# A two-helix minibinder on a bacterial tyrosine phosphatase

The surface covered here is one helix of the target and the loops beside it. The helix offers small greasy residues (A58, V61, A62), a larger one (L65) and two charged ones (R59, E66). A55 and P56 lie in the loop before it, Q70 in the loop after. The target is a protein-tyrosine-phosphatase from a Gemmatimonadota bacterium, an enzyme that removes phosphate from tyrosine.

Target sequence: MNQPESVSVLFVCLGNICRSPLAEGVFRGLVAEADLEDRFRVDSAGTGAYHVGEAPDARSVAVALEHGVQLTGLARQVTPKDLQSFDWVVAMDSSNRRALEALAGPEGKRRIRLLREFDPEGPGADVPDPYYGGPEGFQDVYQMVDRACRNLLEEIAPQT

The binder is an 84-residue minibinder that meets this surface with its helices 1 and 2. In the starting model, binder residues Q8, I11 and I12 on helix 1 lie against the target's L65 region, R4 hydrogen-bonds to Q70, and R16 forms a salt bridge with E66. On helix 2, L34 and V38 cover A58.

Starting design: SRLRRLTQEAIIAAARAADEQKTPGQRELADSLLNIMVKLLQARPGRQPEVIEEARQLLEKVRGRLSGPEAEEAARSVQAVVSQ

Folding the sequences together gives this model.
Amino acid sequence: MNQPESVSVLFVCLGNICRSPLAEGVFRGLVAEADLEDRFRVDSAGTGAYHVGEAPDARSVAVALEHGVQLTGLARQVTPKDLQSFDWVVAMDSSNRRALEALAGPEGKRRIRLLREFDPEGPGADVPDPYYGGPEGFQDVYQMVDRACRNLLEEIAPQT
Amino acid sequence: SRLRRLTQEAIIAAARAADEQKTPGQRELADSLLNIMVKLLQARPGRQPEVIEEARQLLEKVRGRLSGPEAEEAARSVQAVVSQ
Repeated sequence: MNQPESVSVLFVCLGNICRSPLAEGVFRGLVAEADLEDRFRVDSAGTGAYHVGEAPDARSVAVALEHGVQLTGLARQVTPKDLQSFDWVVAMDSSNRRALEALAGPEGKRRIRLLREFDPEGPGADVPDPYYGGPEGFQDVYQMVDRACRNLLEEIAPQT
Repeated sequence: SRLRRLTQEAIIAAARAADEQKTPGQRELADSLLNIMVKLLQARPGRQPEVIEEARQLLEKVRGRLSGPEAEEAARSVQAVVSQ
């Protein structure tokens, strides 16, 4: 009898300190709630290298904690190998997707999705930069990420 | 642990305080409290005393320079952490 294969998901933004660590944490929390931890590998990365080695942005940490989500890990830059090995590569915005597609080449583009393709309240829109969204910006980003990640999990979760 | 729980509460309070400040300078001060609490949350146990002392000194610098009830809550929450 074969062991169940795990599904690998990589969330990507520019710096890997704000949006993609939040998406990683939220999705990992949903996987845990569904009792599917052994069926998923979840990670995040950035298209740029500005923040490599830094912890997640404190405001993302705060909004995650407010919803019972812990953010872990340190910022890293996405590699061509990531684009060949992850089953799902999920960009936070169109600029992230464009950078990923340039790195991936034609074959790797098929694995790249925009997170809000899974958001019923704004299909295909960007997850905006919360720094410029005013006092509620990080809360709004959390809600977008949570909605989209729930639908993503439903689409890609293994059947029981 | 009690320290972990208080630190998480202080993170939430400091973030709310930063959101409510009216000037960029005051927001940077509130962000500094937020950042030191996140640093503490992520610190290895052997480094926690040093980060706590750093947070205590930062709270002294920031106290009285922020506005509103969210700032009072943040100061109280950070004080609870640094008193551990």

The structures are computed, and so is every verdict on binding: these are plausible estimates from a prediction model, and nothing here was measured. Each round makes one change to the running best, which is replaced only when a variant ranks better.

## 1. I11V

Problem: I11 is on helix 1 of the binder, facing the target's helix. What if it becomes the slightly smaller valine?

Solution: I11V ranks better than the starting design, by the model, and becomes the running best. Both side chains pack against the target's A62 and L65, so the contacts don't explain the gain. Perhaps the smaller side chain simply fits a little more easily.

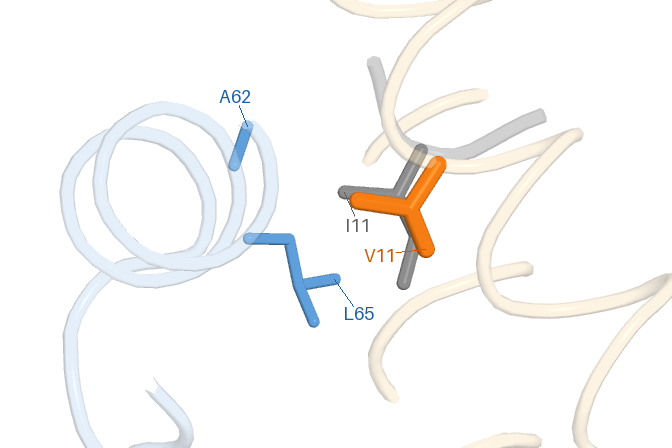
I11V beside the target's A62 and L65, with the old side chain in gray, the new one in orange and the target's residues in blue. Only one of the repeated predictions is pictured each time, with dashes for its possible hydrogen bonds; a bond that most other predictions lack is treated as absent in the text.

## 2. L41V

Problem: L41 is on helix 2. Can this leucine also be trimmed to valine?

Solution: The variant ranks far worse, and the running best stays. L41 only grazes the target's V61 and L65, yet with V41 the model can't place the binder with confidence. Valine is shorter, so it may fill the space poorly.

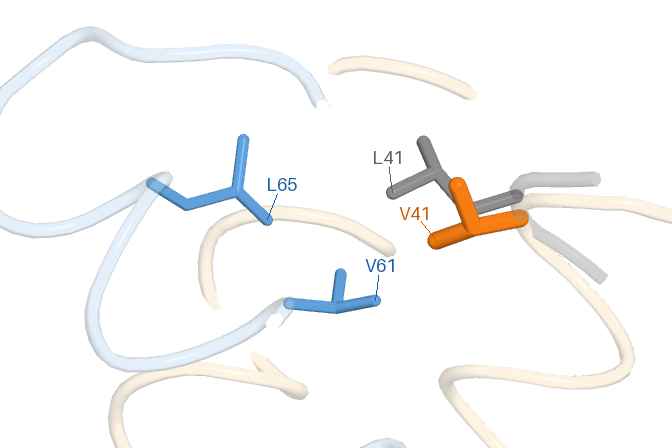
L41V, shown with the target's V61 and L65.

## 3. Q8Y

Problem: Q8 is a polar residue near the start of helix 1. Would a large aromatic ring do better there?

Solution: By the model, Q8Y is far less likely to bind, so it is dropped. Q8 packs against the target's L65, but the tyrosine variant gets no reliable placement at all. The ring's bulk is a likely reason.

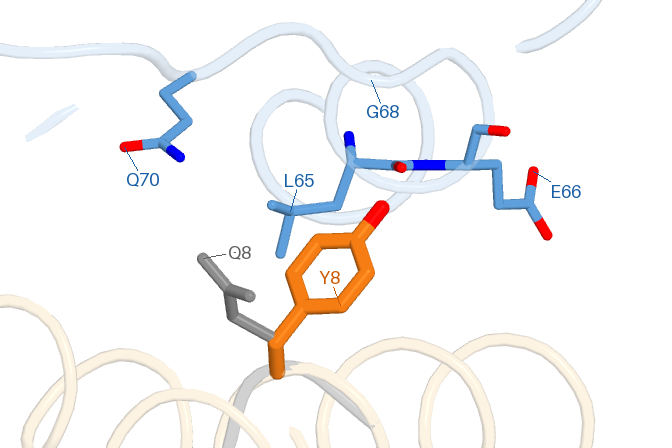
Q8Y laid onto the earlier design's pose, near the target's L65, E66, G68 and Q70.

## 4. Q8M

Problem: Methionine is about as long as glutamine but greasy. Does it suit position 8?

Solution: Q8M ranks worse, and Q8 is kept. The methionine still packs against the target's L65, just as the glutamine does, so the contacts leave the drop unexplained. Losing the polar end of the side chain may matter.

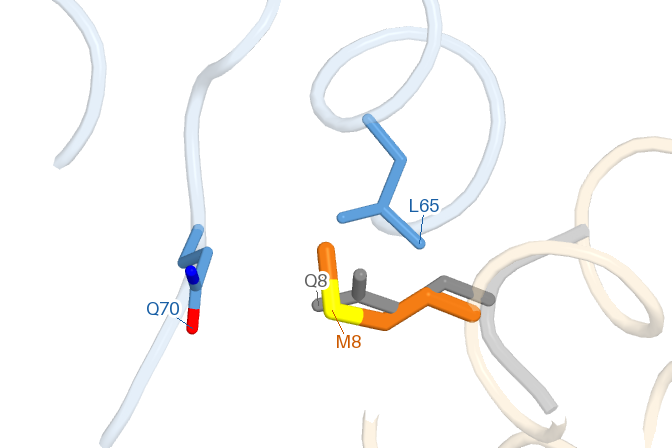
Q8M, with the target's L65 and Q70 drawn.

## 5. Q42R

Problem: Q42 is on helix 2, one residue after L41. What does a long, positively charged side chain do there?

Solution: It makes the design rank far worse, and the change is not carried forward. Q42 lightly touches the target's A55, P56 and V61; with R42, the model loses its confident placement. Those three neighbours are nonpolar and give a charge no partner, which may be why.

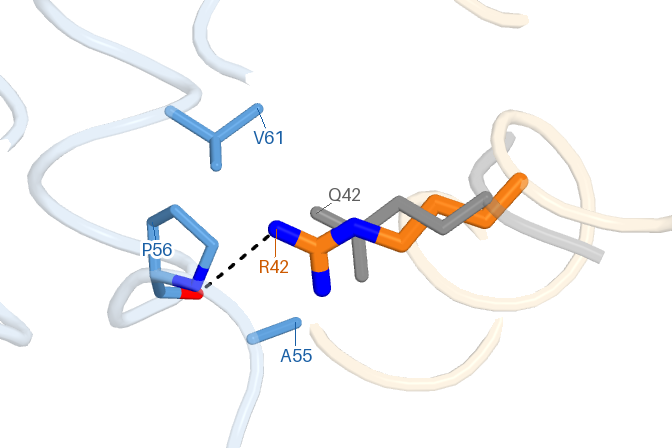
Q42R near the target's A55, P56 and V61.

## 6. L41I

Problem: Isoleucine has the same number of atoms as leucine, but branches nearer the backbone. Is it an even swap at position 41?

Solution: Not by the model, which ranks L41I worse, though the binder is still placed. The running best keeps L41. The light touch on the target's L65 survives while the one on V61 goes, so the shape of the side chain seems to count as well as its size.

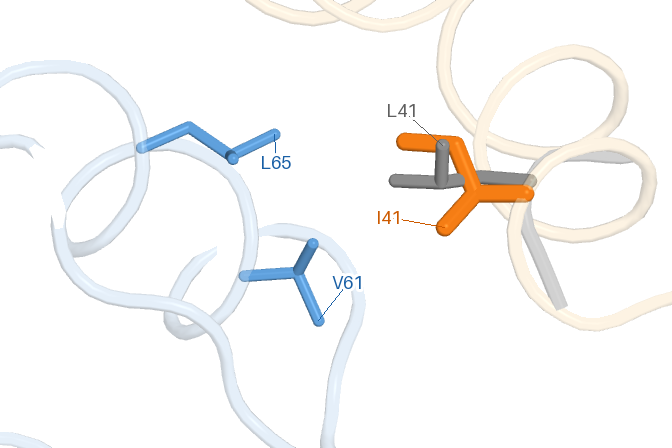
L41I, with the target's V61 and L65 drawn.

## 7. L34I

Problem: L34 is on helix 2, two turns before L41. What follows from the same leucine-to-isoleucine swap here?

Solution: The variant is far less likely to bind, by the model, and L34 stays. The leucine packs against the target's A58, whereas I34 leaves the binder without a dependable pose. Since the two side chains are equally greasy, shape is the likelier cause.

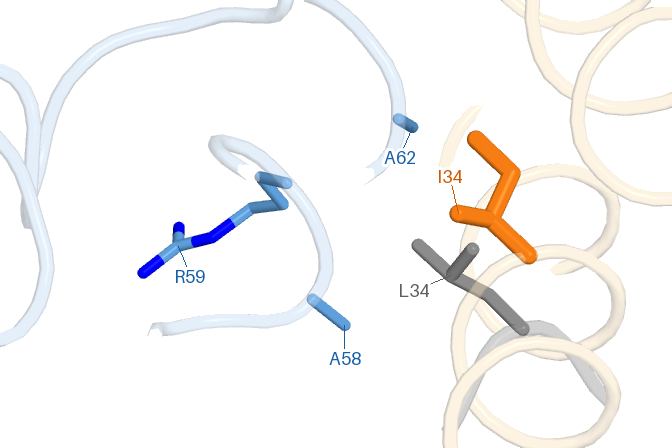
L34I beside the target's A58, R59 and A62.

## 8. L41F

Problem: If position 41 is tried with something larger, does phenylalanine work?

Solution: L41F ranks far worse and is set aside. In place of leucine's slight contacts with the target's V61 and L65, the model offers no placement it trusts. The ring is probably too big for the space.

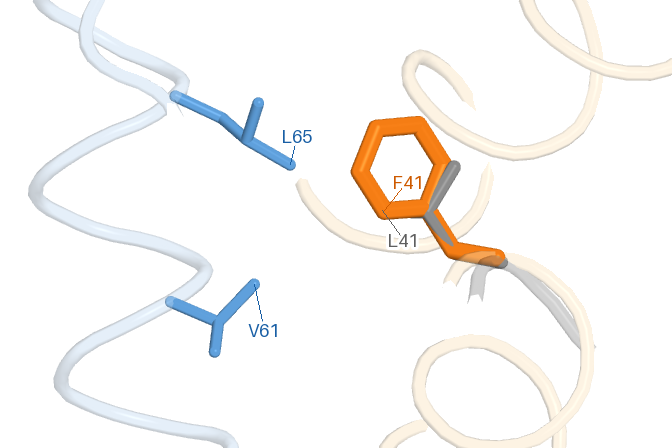
L41F, seen with the target's V61 and L65.

## 9. Q42K

Problem: Lysine is also long and positively charged, but slimmer at its tip than arginine. Is it tolerated at position 42?

Solution: The model ranks Q42K far worse, so Q42 remains in the running best. Glutamine's light contacts with the target's A55, P56 and V61 give way to an uncertain pose. As with arginine, a charge beside nonpolar residues is a plausible culprit.

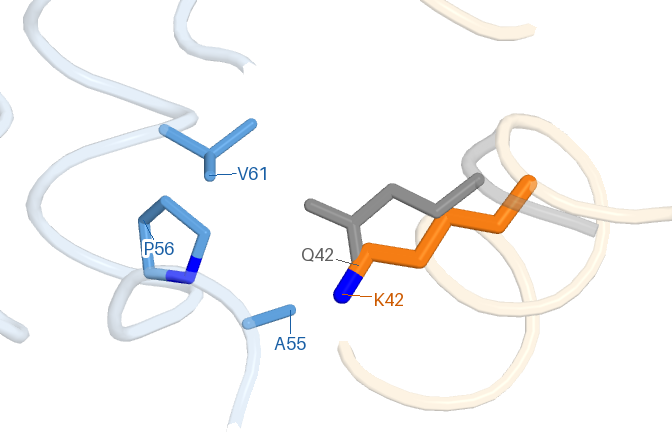
Q42K near the target's A55, P56 and V61.

## 10. D31L

Problem: D31 sits early on helix 2 and carries a negative charge. What if it becomes a greasy leucine?

Solution: D31L ranks better and joins I11V in the running best. D31 has no steady contact with the target, while L31 packs against the target's R59. There are costs: the binder's R27 now sits close to R59, like charge near like, and R4 loses its hydrogen bond to Q70. A greasy side chain may simply suit this spot better than a charged one.

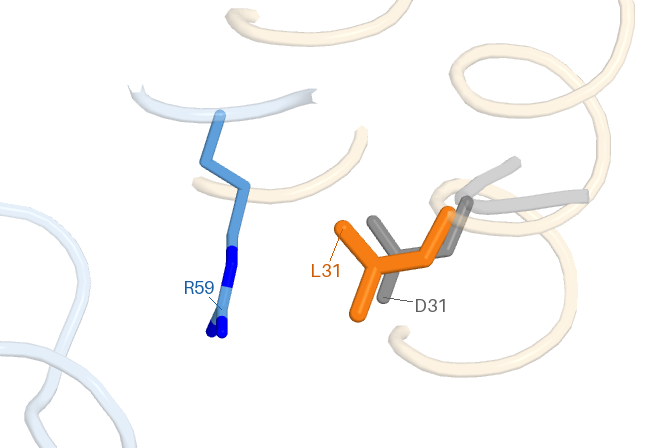
D31L beside the target's R59.

## 11. Q42W

Problem: Position 42 has been tried with charged side chains. What does a large aromatic one, tryptophan, do?

Solution: Q42W ranks far better, and it is carried forward with I11V and D31L. Where Q42 just brushes the target's A55 and V61, W42 packs against A55, P56, V61, L71 and T72, and its side chain hydrogen-bonds to the backbone of G73. The binder's R4 also regains its hydrogen bond to Q70. A broad, mostly greasy ring can cover much more of this nonpolar patch, which probably drives the gain.

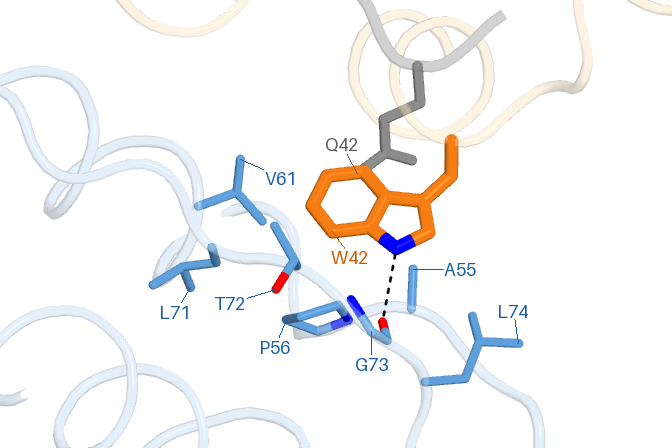
Q42W among the target's A55, P56, V61, L71, T72, G73 and L74.

## 12. L31I

Problem: L31 is now part of the running best. Does isoleucine serve as well?

Solution: The two rank about the same, so L31 is kept. I31 has no steady contact with the target, whereas L31 packs against R59. That contact therefore seems to add little by itself; being greasy and uncharged may be what matters here.

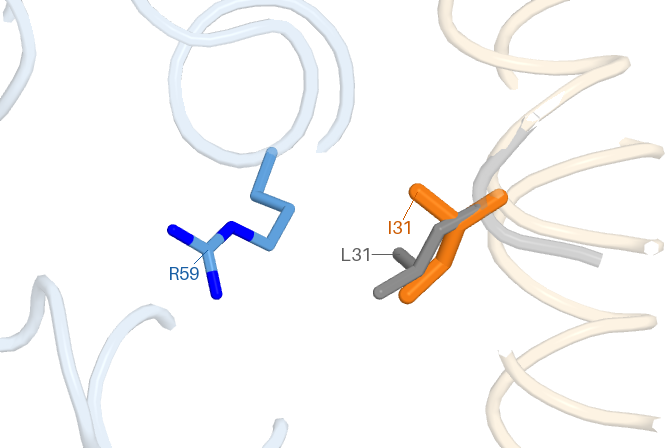
L31I, with the target's R59 drawn.

## 13. N35F

Problem: N35 is a small polar residue on helix 2, next to L34. Can a phenylalanine there gain more of the target?

Solution: It gains contact but ranks worse, and N35 stays. The asparagine only skims the target's A58, while F35 packs against it. The contacts don't account for the loss; the ring's size or greasiness may cost more than the contact returns.

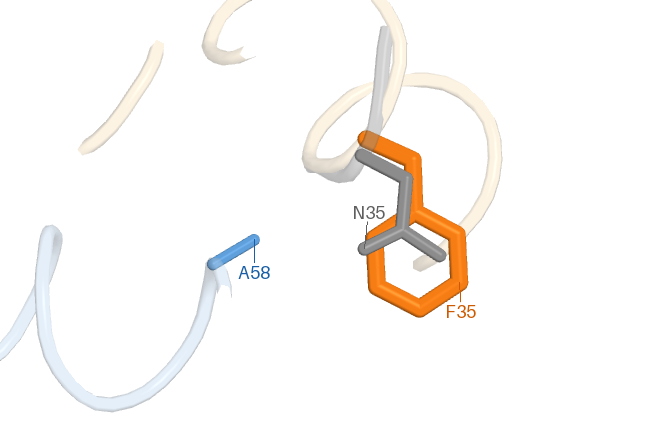
N35F beside the target's A58.

## 14. I12K

Problem: I12, on helix 1, is greasy. What happens if it is exchanged for a positively charged lysine?

Solution: Very little: I12K ranks level with the running best, which is left as it was. Both side chains pack against the target's L65 and E66. Lysine's attraction to the acidic E66 may make up for the greasy surface it gives away.

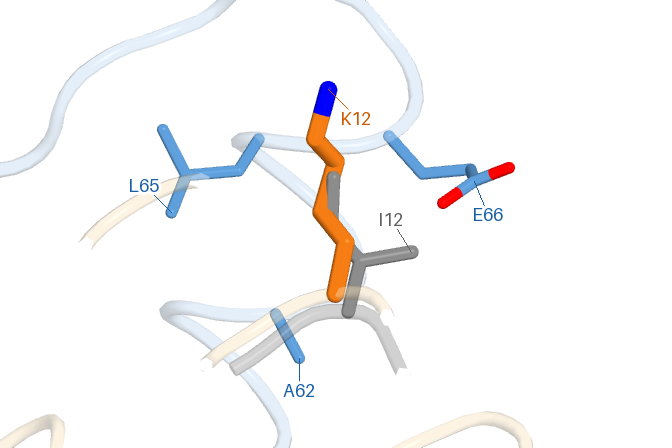
I12K, shown with the target's A62, L65 and E66.

## 15. L41Y

Problem: With W42 now next door, can position 41 take a tyrosine?

Solution: By the model, L41Y is far less likely to bind, and L41 stays. Y41 does pack against the target's L65, which L41 barely reaches. Elsewhere, R4 loses its hydrogen bond to Q70, L31 its contact with R59, and W42 its contact with V61. The larger side chain may be pushing its neighbours out of place.

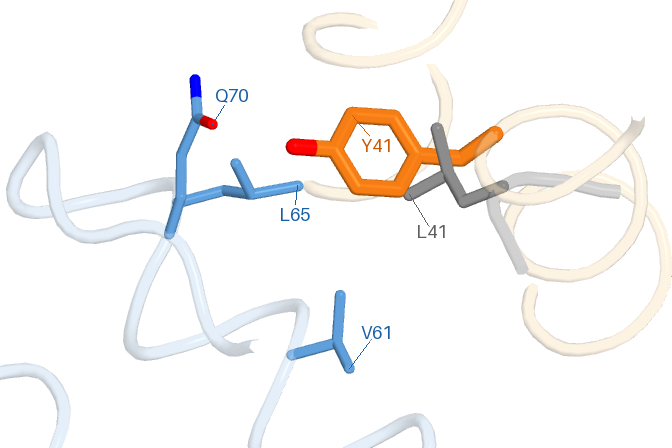
L41Y, with the target's V61, L65 and Q70 drawn.

## 16. L34Y

Problem: L34 has been tested against another side chain of its own size. What about the much larger tyrosine?

Solution: L34Y ranks far worse, and the leucine is retained. In the running best, L34 packs against the target's A58 and R59; the tyrosine variant has no pose the model stands behind. Bulk is the simplest explanation.

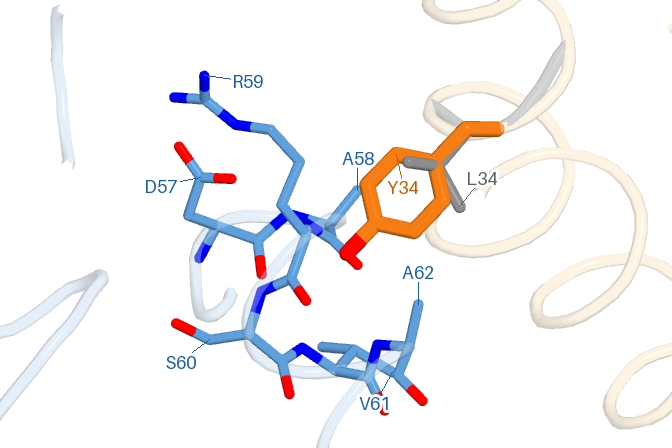
L34Y laid onto the earlier design's pose, near the target's D57, A58, R59, S60, V61 and A62.

## 17. R16Q

Problem: R16 is a positively charged residue on helix 1. Is its charge needed?

Solution: Apparently not much, as R16Q ranks about the same; the running best keeps R16. The arginine's salt bridge with the target's E66 shrinks to a light touch from Q16, and L31 loses its contact with R59. An exposed salt bridge often contributes little, which would fit.

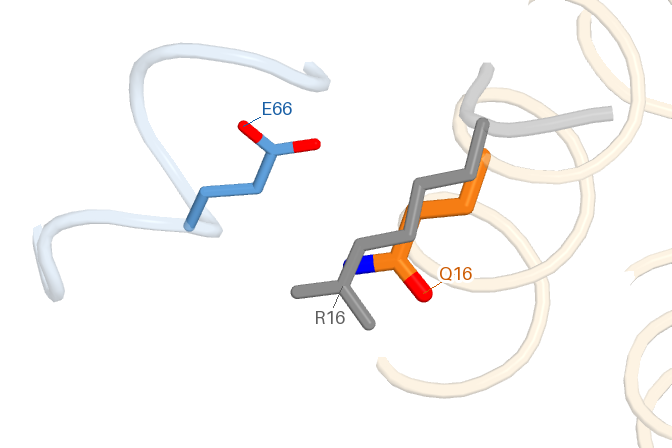
R16Q beside the target's E66.

## 18. W42Y

Problem: Tyrosine is a smaller aromatic that can also hydrogen-bond. Can it replace W42?

Solution: W42Y ranks worse, so W42 stays. Y42 still packs against the target's A55, P56 and V61, but loses L71 and T72, and its side chain hydrogen-bonds to the backbone of L71 instead of G73. L31 also lets go of R59. The smaller ring probably covers too little.

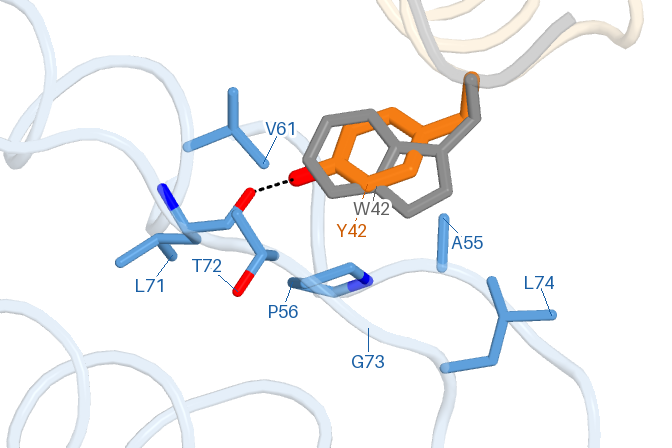
W42Y among the target's A55, P56, V61, L71, T72, G73 and L74.

## The design that stands at the end

The overall best is the starting design plus I11V, D31L and Q42W. It ranks far better than the start, and the model is confident in its predicted interface.

Final design: SRLRRLTQEAVIAAARAADEQKTPGQRELALSLLNIMVKLLWARPGRQPEVIEEARQLLEKVRGRLSGPEAEEAARSVQAVVSQ

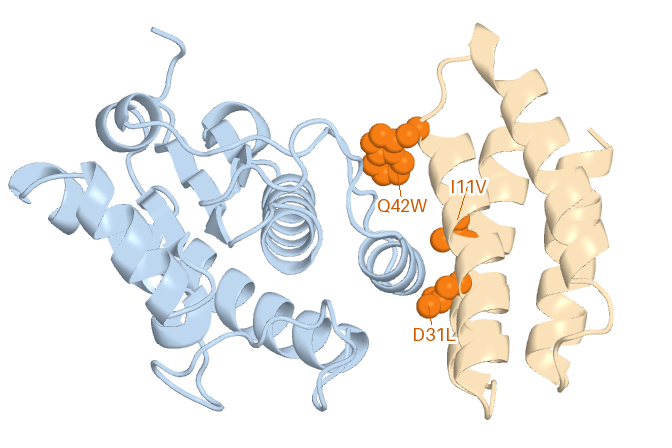
The whole final complex, with the target in pale blue, the binder in pale orange and the side chains that differ from the start as orange spheres.

## What this target wants from a binder

The predictions favor a large aromatic side chain at position 42, above the target's A55, P56 and V61 and within reach of the loop from L71 to G73. Tryptophan does best, tyrosine falls short of it, and arginine and lysine should be avoided.

Positions 34 and 41 favor leucine itself. Every substitute tried ranks worse, whether smaller, larger or merely branched differently, so these are poor places to experiment. At position 8, glutamine is preferred to both methionine and tyrosine. Valine is favored over isoleucine at position 11, against A62 and L65, though the contacts don't show why.

Position 31 favors a greasy residue over aspartate, with leucine and isoleucine about equal. Positions 12 and 16, near the target's E66, are more forgiving: lysine matches isoleucine at 12, and glutamine matches arginine at 16. At position 35, phenylalanine adds contact with A58 yet ranks worse than asparagine. More contact, then, is not a reliable guide by itself; the predictions favor side chains that fit their place without disturbing the rest of the interface.